# A Nanobody on the Strand Face of a BON Domain

## The covered surface and its starting contacts

The target is a BON domain-containing protein from an unclassified Methylobacterium, and the binder is a nanobody, a single antibody domain. The nanobody covers a strand face where the target's L23, L25, W61 and F66 offer greasy surface, with the acidic E59 among them. Loops carrying K27, D28, G29, G63 and V64 border this face. Everything said here about structure or binding is computed; none of it has been measured.

Target sequence: MAKNSSGSRGKTNPEIEPAYRALVLGKDGSLVGSVRLDSRNDEEACARAKALVDGHAIELWQGVRFIEHFPMGD

Starting nanobody sequence: QVQLVESGGGLVRPGGSLRLSCAASGSTISDYVMGWYRQAPGKQRELVARIDPEGRTAYADSVKGRFTISRDNAKNAVYLQMNSLKPEDTAVYYCNAVDRGEYYDMYWGQGTQVTVSS

Backbone model:
Amino acid sequence: MAKNSSGSRGKTNPEIEPAYRALVLGKDGSLVGSVRLDSRNDEEACARAKALVDGHAIELWQGVRFIEHFPMGD
Amino acid sequence: QVQLVESGGGLVRPGGSLRLSCAASGSTISDYVMGWYRQAPGKQRELVARIDPEGRTAYADSVKGRFTISRDNAKNAVYLQMNSLKPEDTAVYYCNAVDRGEYYDMYWGQGTQVTVSS
Repeated sequence: MAKNSSGSRGKTNPEIEPAYRALVLGKDGSLVGSVRLDSRNDEEACARAKALVDGHAIELWQGVRFIEHFPMGD
Repeated sequence: QVQLVESGGGLVRPGGSLRLSCAASGSTISDYVMGWYRQAPGKQRELVARIDPEGRTAYADSVKGRFTISRDNAKNAVYLQMNSLKPEDTAVYYCNAVDRGEYYDMYWGQGTQVTVSS
């Protein structure tokens, strides 16, 4: 039985994509928090994640898919 | 759960090469998103390279074309081939594993020093 997860099923239907999450990183790379992003696509999610950079680097993920690391810059 | 030990660091001249290894134990790495970060003194730890369970890779712009991450699930190991090294690559390099679960549990090694100097 190829059972769905997250309420999705079967290989014949599009799978529901996991939500985007912005991981908040400490100076030593430790995970100090995360924020779920209700974004429609990578481009929107990247813009929102980049806007969260405030004294901490941000890493944008969707489930197990790494998207981008936004360092603490200017 | 997973323990990570880096090796292969050292002193190298500009333009040289090094190969870093990360040996994992306690769990297999086959389902982890693996990566290398680096940190110079007084600076924020930064991503260098990442490789997911499907073999997809990502690199920091500063190392793209010079560094190659790879994984060998049978040996429970991850590697970083570092070519065309520059003094700005001087840092402690850390192996990182991110659990595929929903909480992004991160595991770090203790680091290996890379020094690029004339």

Residues are numbered sequentially along each chain as shown, not by an antibody numbering scheme.

In the starting model, the nanobody's framework holds one edge of the site: Q39 and R45 hydrogen-bond with the backbone around K27 and D28, L47 lies against F66 and H69, and Y37 hydrogen-bonds to E59. The binding loops, CDR1 to CDR3, cover the centre. The starting design is the first parent sequence; a change joins it only when the predicted effect is positive.

## CDR2 and CDR3 around W61

Trial 1 makes the change R50L in CDR2. The predicted effect is strongly negative, and the parent sequence stays as it is. In the parent, R50 forms a salt bridge with the target's E59 and also rests against W61 and F66. Leucine is greasy enough for the two aromatic residues but has no charge to offer E59, which probably explains the loss. The variant's own placement is too uncertain to read contacts from.

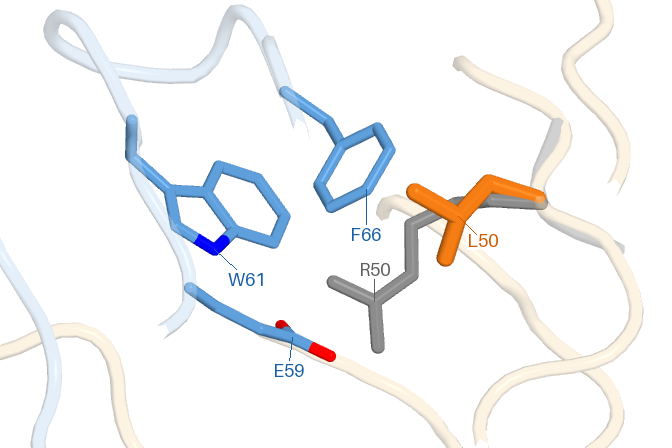
R50L at the target's E59, W61 and F66, with the old side chain in gray, the new one in orange and the target's residues in blue, the variant being laid onto the earlier design's pose. Only one of the repeated predictions is pictured each time, with dashes for its possible hydrogen bonds; the description keeps to bonds found in a majority of the models.

Trial 2 turns to CDR3 with Y104M. The predicted effect is negative, so Y104 is kept. This tyrosine lies against the target's R21, L23, W61 and G63, and its side chain hydrogen-bonds to the backbone of G63. Methionine is flexible and apolar; it likely gives up both the aromatic ring and the hydrogen bond, though no reliable model shows where it settles.

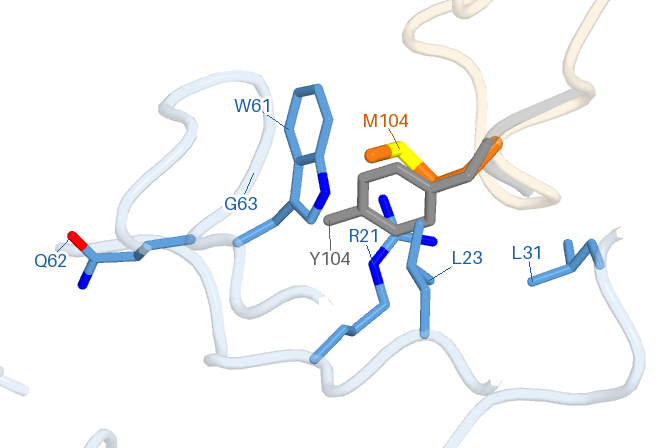
Y104M beside the target's R21, L23, L31, W61, Q62 and G63.

Trial 3 combines three changes, R50W/R100V/M106V. The predicted effect is strongly negative, and none is carried forward. In the parent, R50 pairs with E59, R100 lies against V64, and M106 covers L25. Tryptophan at 50 is aromatic but uncharged, so the lost salt bridge is a likely contributor. The trial cannot divide the blame among the three, and the model does not place them dependably.

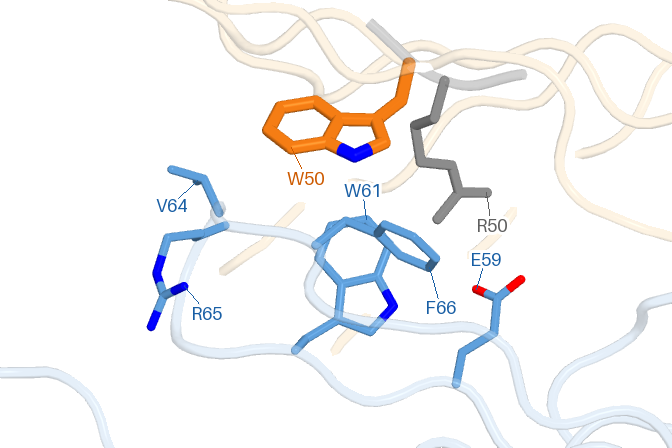
R50W near the target's E59, W61, V64, R65 and F66.

Trial 4 tests R50Q alone. The predicted effect is again strongly negative, and R50 remains. Glutamine is polar and could still hydrogen-bond, but it is neutral. With leucine also failing by itself, the positive charge facing E59 seems to be what matters, although the new contacts cannot be resolved.

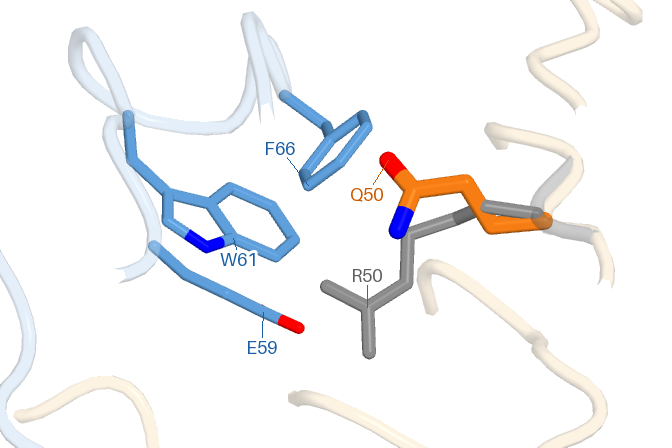
R50Q at the target's E59, W61 and F66, with the variant laid onto the earlier design's pose.

Trial 5 makes the change Y104W. The predicted effect is negative, and the parent sequence is unchanged. Tryptophan keeps an aromatic surface for L23 and W61, but it is bulkier than tyrosine and lacks the hydroxyl. Aromaticity alone therefore does not appear to be enough beside G63. How the larger ring would sit is unclear from the model.

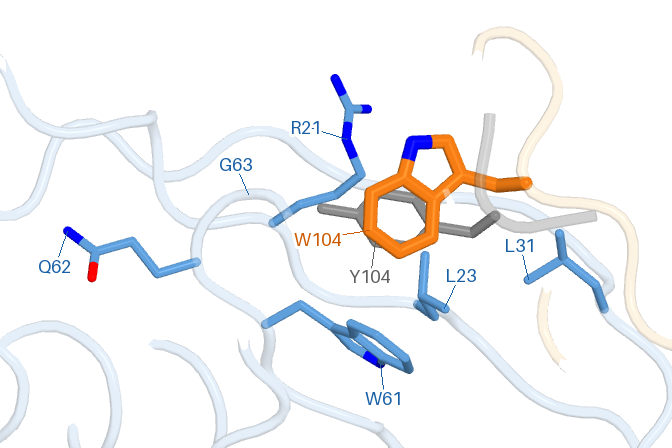
Y104W beside the target's R21, L23, L31, W61, Q62 and G63.

## CDR3 and the loops beside it

Trial 6 changes three CDR3 residues together, V98L/R100K/Y104S. The predicted effect is strongly negative, and all three are dropped. The parent's V98 touches W61, R100 touches V64, and Y104 spans R21 to G63. Serine keeps a hydroxyl but loses the ring, so much of that aromatic contact has probably gone. The shares of V98L and R100K stay unknown, as does the variant's true arrangement.

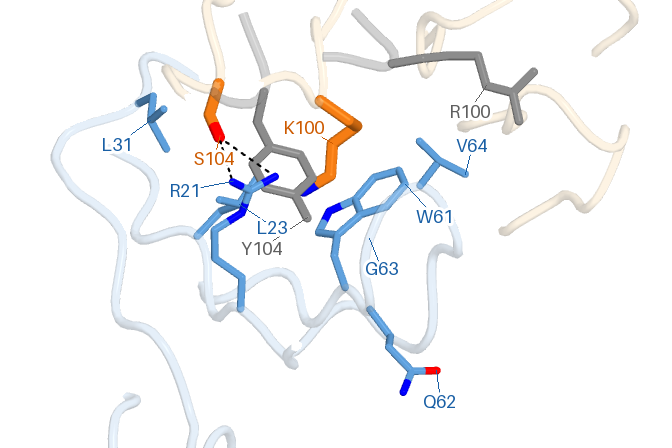
Y104S and R100K near the target's R21, L23, L31, W61, Q62, G63 and V64.

Trial 7 joins CDR1 and CDR3 in V33I/V98F/Y104L. The predicted effect is strongly negative, and the parent sequence stands. V33 and V98 both lie against W61 in the parent, and each is replaced by something larger, while leucine at 104 has neither ring nor hydroxyl. Crowding near W61 and the loss of tyrosine are both plausible causes; nothing here separates them, and the modelled placement is unreliable.

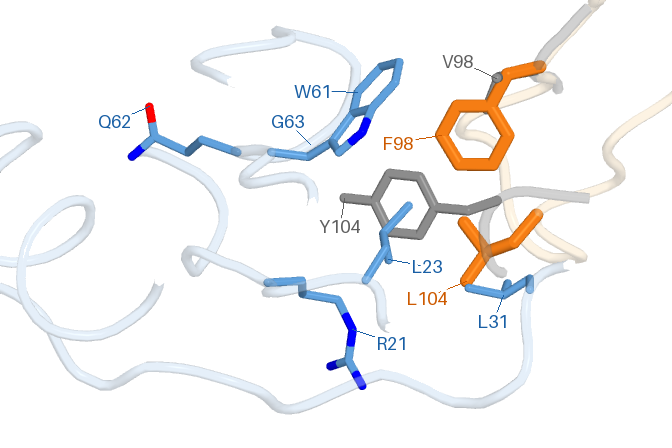
Y104L and V98F around the target's R21, L23, L31, W61, Q62 and G63, with the variant laid onto the earlier design's pose.

Trial 8 brings in A58G/R100G/Y104H. The predicted effect is negative, and no change is retained. A58, in CDR2, touches F66 in the parent, and R100 touches V64; glycine has no side chain with which to do either. Histidine is aromatic and polar but smaller than tyrosine. Less contact surface overall is the simplest reading, without a dependable model to confirm it.

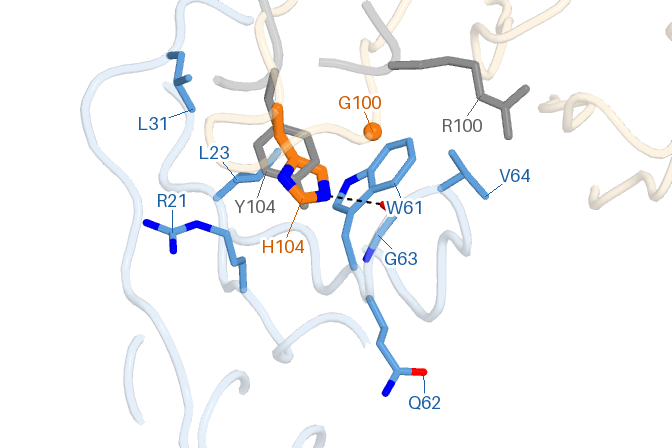
Y104H and R100G near the target's R21, L23, L31, W61, Q62, G63 and V64.

Trial 9 isolates Y104Q. The predicted effect is negative, and tyrosine holds its place. Glutamine can form hydrogen bonds but has no ring to lay against L23 and W61. Methionine, tryptophan and glutamine each fail alone here, which suggests that tyrosine's blend of size, aromaticity and polarity suits this spot. Glutamine's actual contacts remain unresolved.

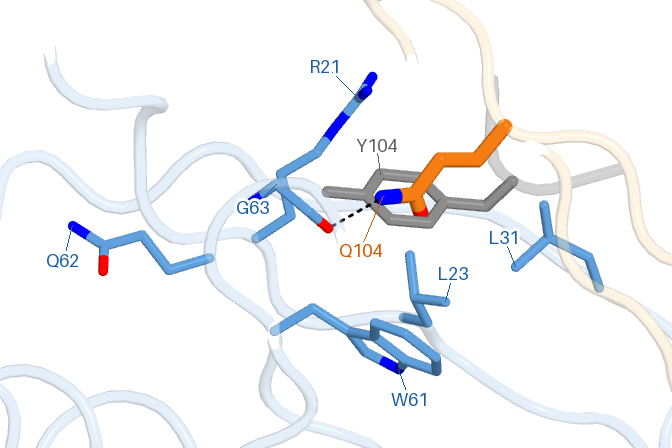
Y104Q beside the target's R21, L23, L31, W61, Q62 and G63.

## The CDR3 tip and the V64 patch

Trial 10 makes the change Y103D. The predicted effect is close to nil, and the parent sequence keeps Y103. Both the tyrosine and the aspartate that replaces it make only fleeting contact with the target's L31. A residue so marginal to the interface has little to lose, even when an aromatic ring gives way to a negative charge.

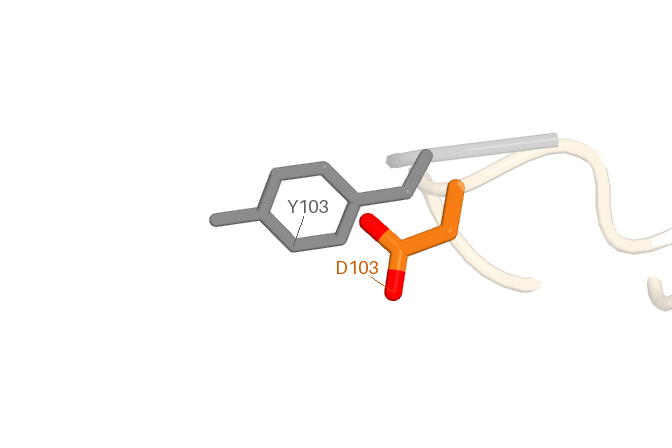
Y103D in CDR3, with no target residue close enough to be drawn.

Trial 11 tests R100V by itself. The predicted effect is positive, and V100 joins the parent sequence. R100 reaches only V64, whereas V100 lies against W61, G63 and V64. A compact, apolar side chain probably suits this greasy patch better than a long, charged one. Since R100V also appears in trial 3, that trial's loss more likely comes from its other changes or from the combination.

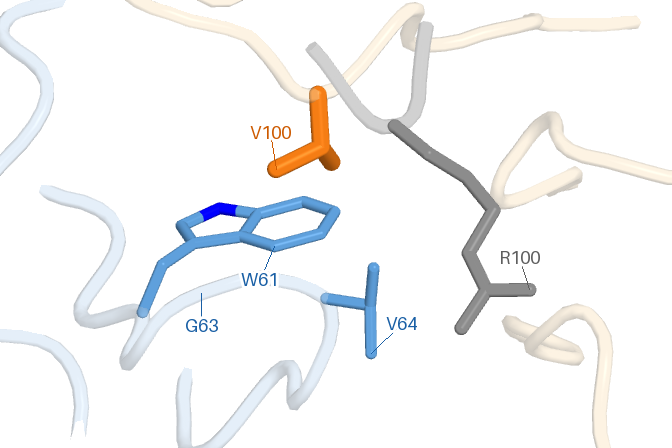
R100V against the target's W61, G63 and V64.

Trial 12 works across CDR1 and CDR2 with V33A/P53L/E54L. The predicted effect is positive, and all three changes are carried forward. A33 keeps its contact with W61 but gives up the one V33 now has with V64. L53 takes up V64 instead, where P53 had no steady contact. L54, like E54 before it, has none in this model. Elsewhere, Y37 gains L25 and V100 loses G63. Added apolar contact at V64 may help, but the trial does not show which change earns the gain.

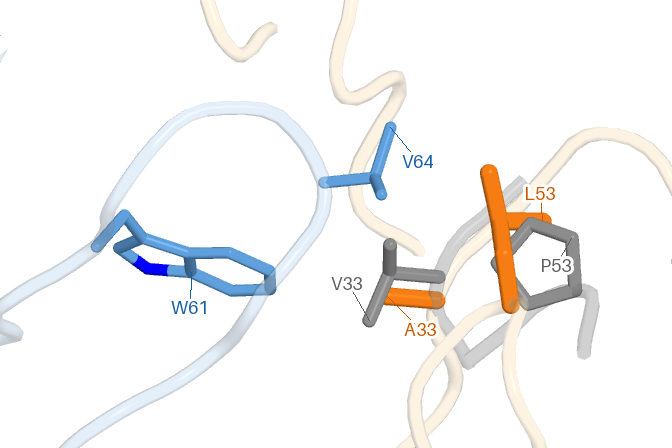
V33A and P53L near the target's W61 and V64.

## From E59 to the L25 edge

Trial 13 combines R50T/V100M/M106W. The predicted effect is strongly negative, and none is adopted. Threonine is short and neutral, so the salt bridge with E59 is probably lost, in line with the single changes at 50. V100 and M106, which cover W61, V64 and L25 in the parent, are also replaced by larger residues. Their separate effects cannot be told, and the variant's placement is not trustworthy.

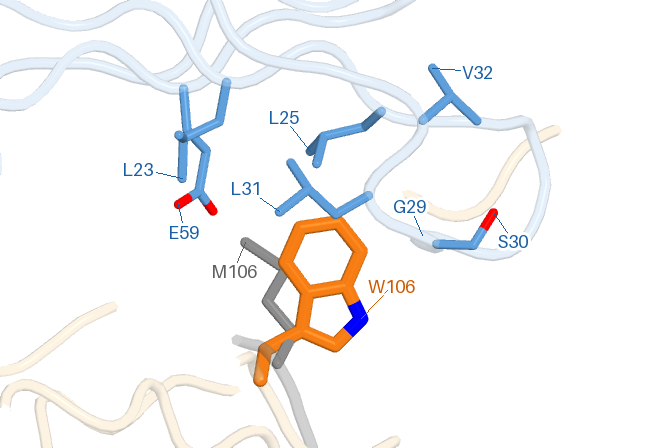
M106W near the target's L23, L25, G29, S30, L31, V32 and E59, with the variant laid onto the earlier design's pose.

Trial 14 makes the change G101D in CDR3. The predicted effect is negligible, and G101 stays. Neither residue has a lasting contact with the target, so the added negative charge probably finds nothing to work with or against.

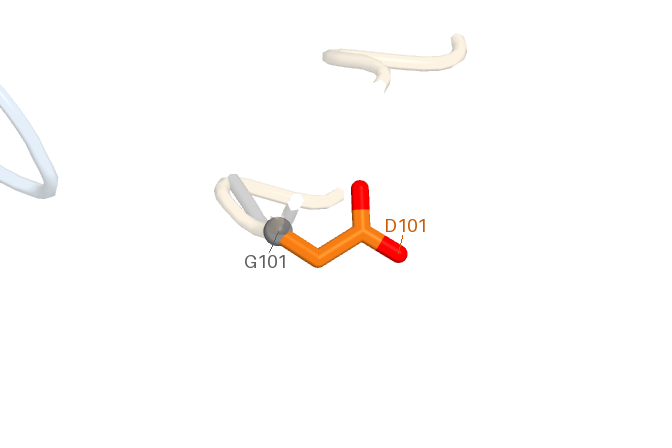
G101D in CDR3, with no target residue close enough to be drawn.

Trial 15 makes the change A58N in CDR2. The predicted effect is positive, and N58 enters the parent sequence. Like A58, it lies against F66, but its side chain also hydrogen-bonds to the backbone of I67. That extra polar contact, gained without giving up the old one, is the likely reason.

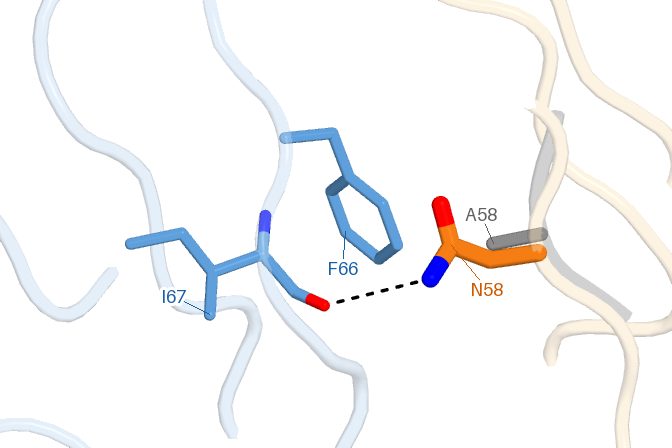
A58N at the target's F66 and I67.

Trial 16 places a charge in CDR3 with V98K. The predicted effect is strongly negative, and V98 is kept. This is instructive, because K98 still touches W61 and gains a salt bridge with E59. Q44 and M106 pick up contacts too, with G26, S30 and L31. Against that, Y37 loses L25, D52 loses its hydrogen bond to the backbone of F66, and L54 loses V64. E59 already has R50 as a partner, so a second positive charge may add too little to repay those losses. The contacts alone do not fully account for so large a drop.

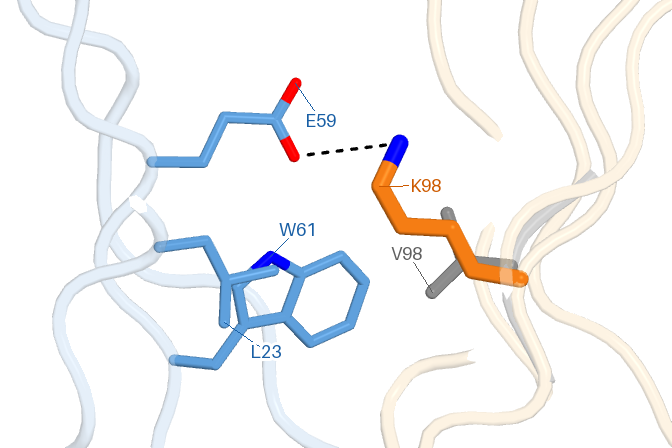
V98K near the target's L23, E59 and W61.

Trial 17 returns to G101D, now in a parent sequence that carries N58. The predicted effect is again about neutral, and glycine remains. Position 101 still has no steady contact with the target in either form, so the result matches the earlier one.

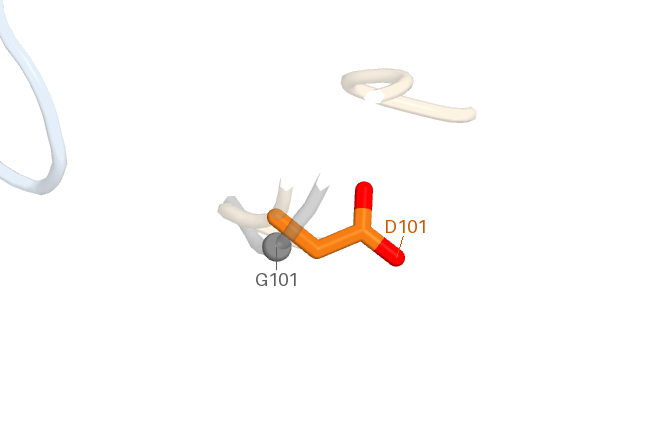
G101D in the parent sequence carrying N58, with no target residue close enough to be drawn.

## The assembled interface

The best design is the parent sequence after trial 15. It carries V33A, P53L, E54L, A58N and R100V, and its predicted gain over the starting design is large, though confidence in the modelled interface is only moderate.

Final nanobody sequence: QVQLVESGGGLVRPGGSLRLSCAASGSTISDYAMGWYRQAPGKQRELVARIDLLGRTNYADSVKGRFTISRDNAKNAVYLQMNSLKPEDTAVYYCNAVDVGEYYDMYWGQGTQVTVSS

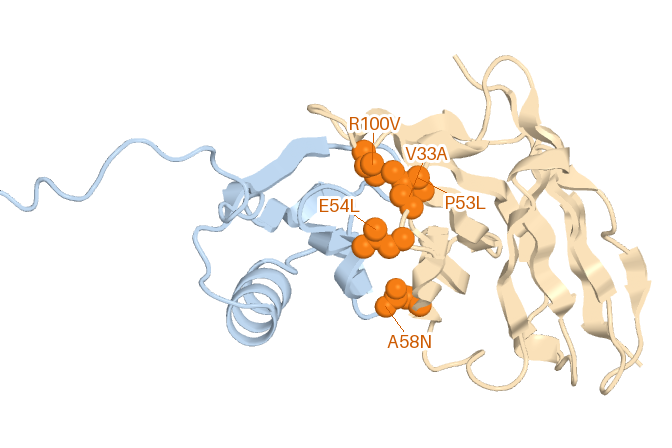
The whole final complex, with the target in pale blue, the binder in pale orange and the side chains that differ from the start as orange spheres.

## What this target wants from a binder

The predictions favor a positive charge facing E59, set among contacts with W61 and F66. Arginine at 50 supplies it; leucine and glutamine each fail alone, and tryptophan and threonine fail in company. A positive charge at 98 is no bonus: lysine there is strongly disfavored even with its own salt bridge to E59. Valine is the safer choice, while leucine and phenylalanine appear only in losing combinations.

Beside L23, W61 and G63, position 104 favors tyrosine, which pairs an aromatic ring with a hydrogen bond to the G63 backbone. None of the six replacements does as well, though serine, leucine and histidine are tested only alongside other changes.

Around W61 and V64, the predictions favor a small apolar residue at 100, where valine improves on arginine. Alanine at 33 and leucines at 53 and 54 belong to a favorable set, but their individual worth is unproven. At 58, asparagine is favored for reaching the I67 backbone while keeping F66. M106 covers L25 and is best left alone for now, since its replacements are tested only together with changes at R50.

Positions 101 and 103 tolerate aspartate but gain nothing from it, so effort is better spent where side chains meet the target. What to avoid is neutralizing R50, trimming or enlarging Y104, and adding charge at 98.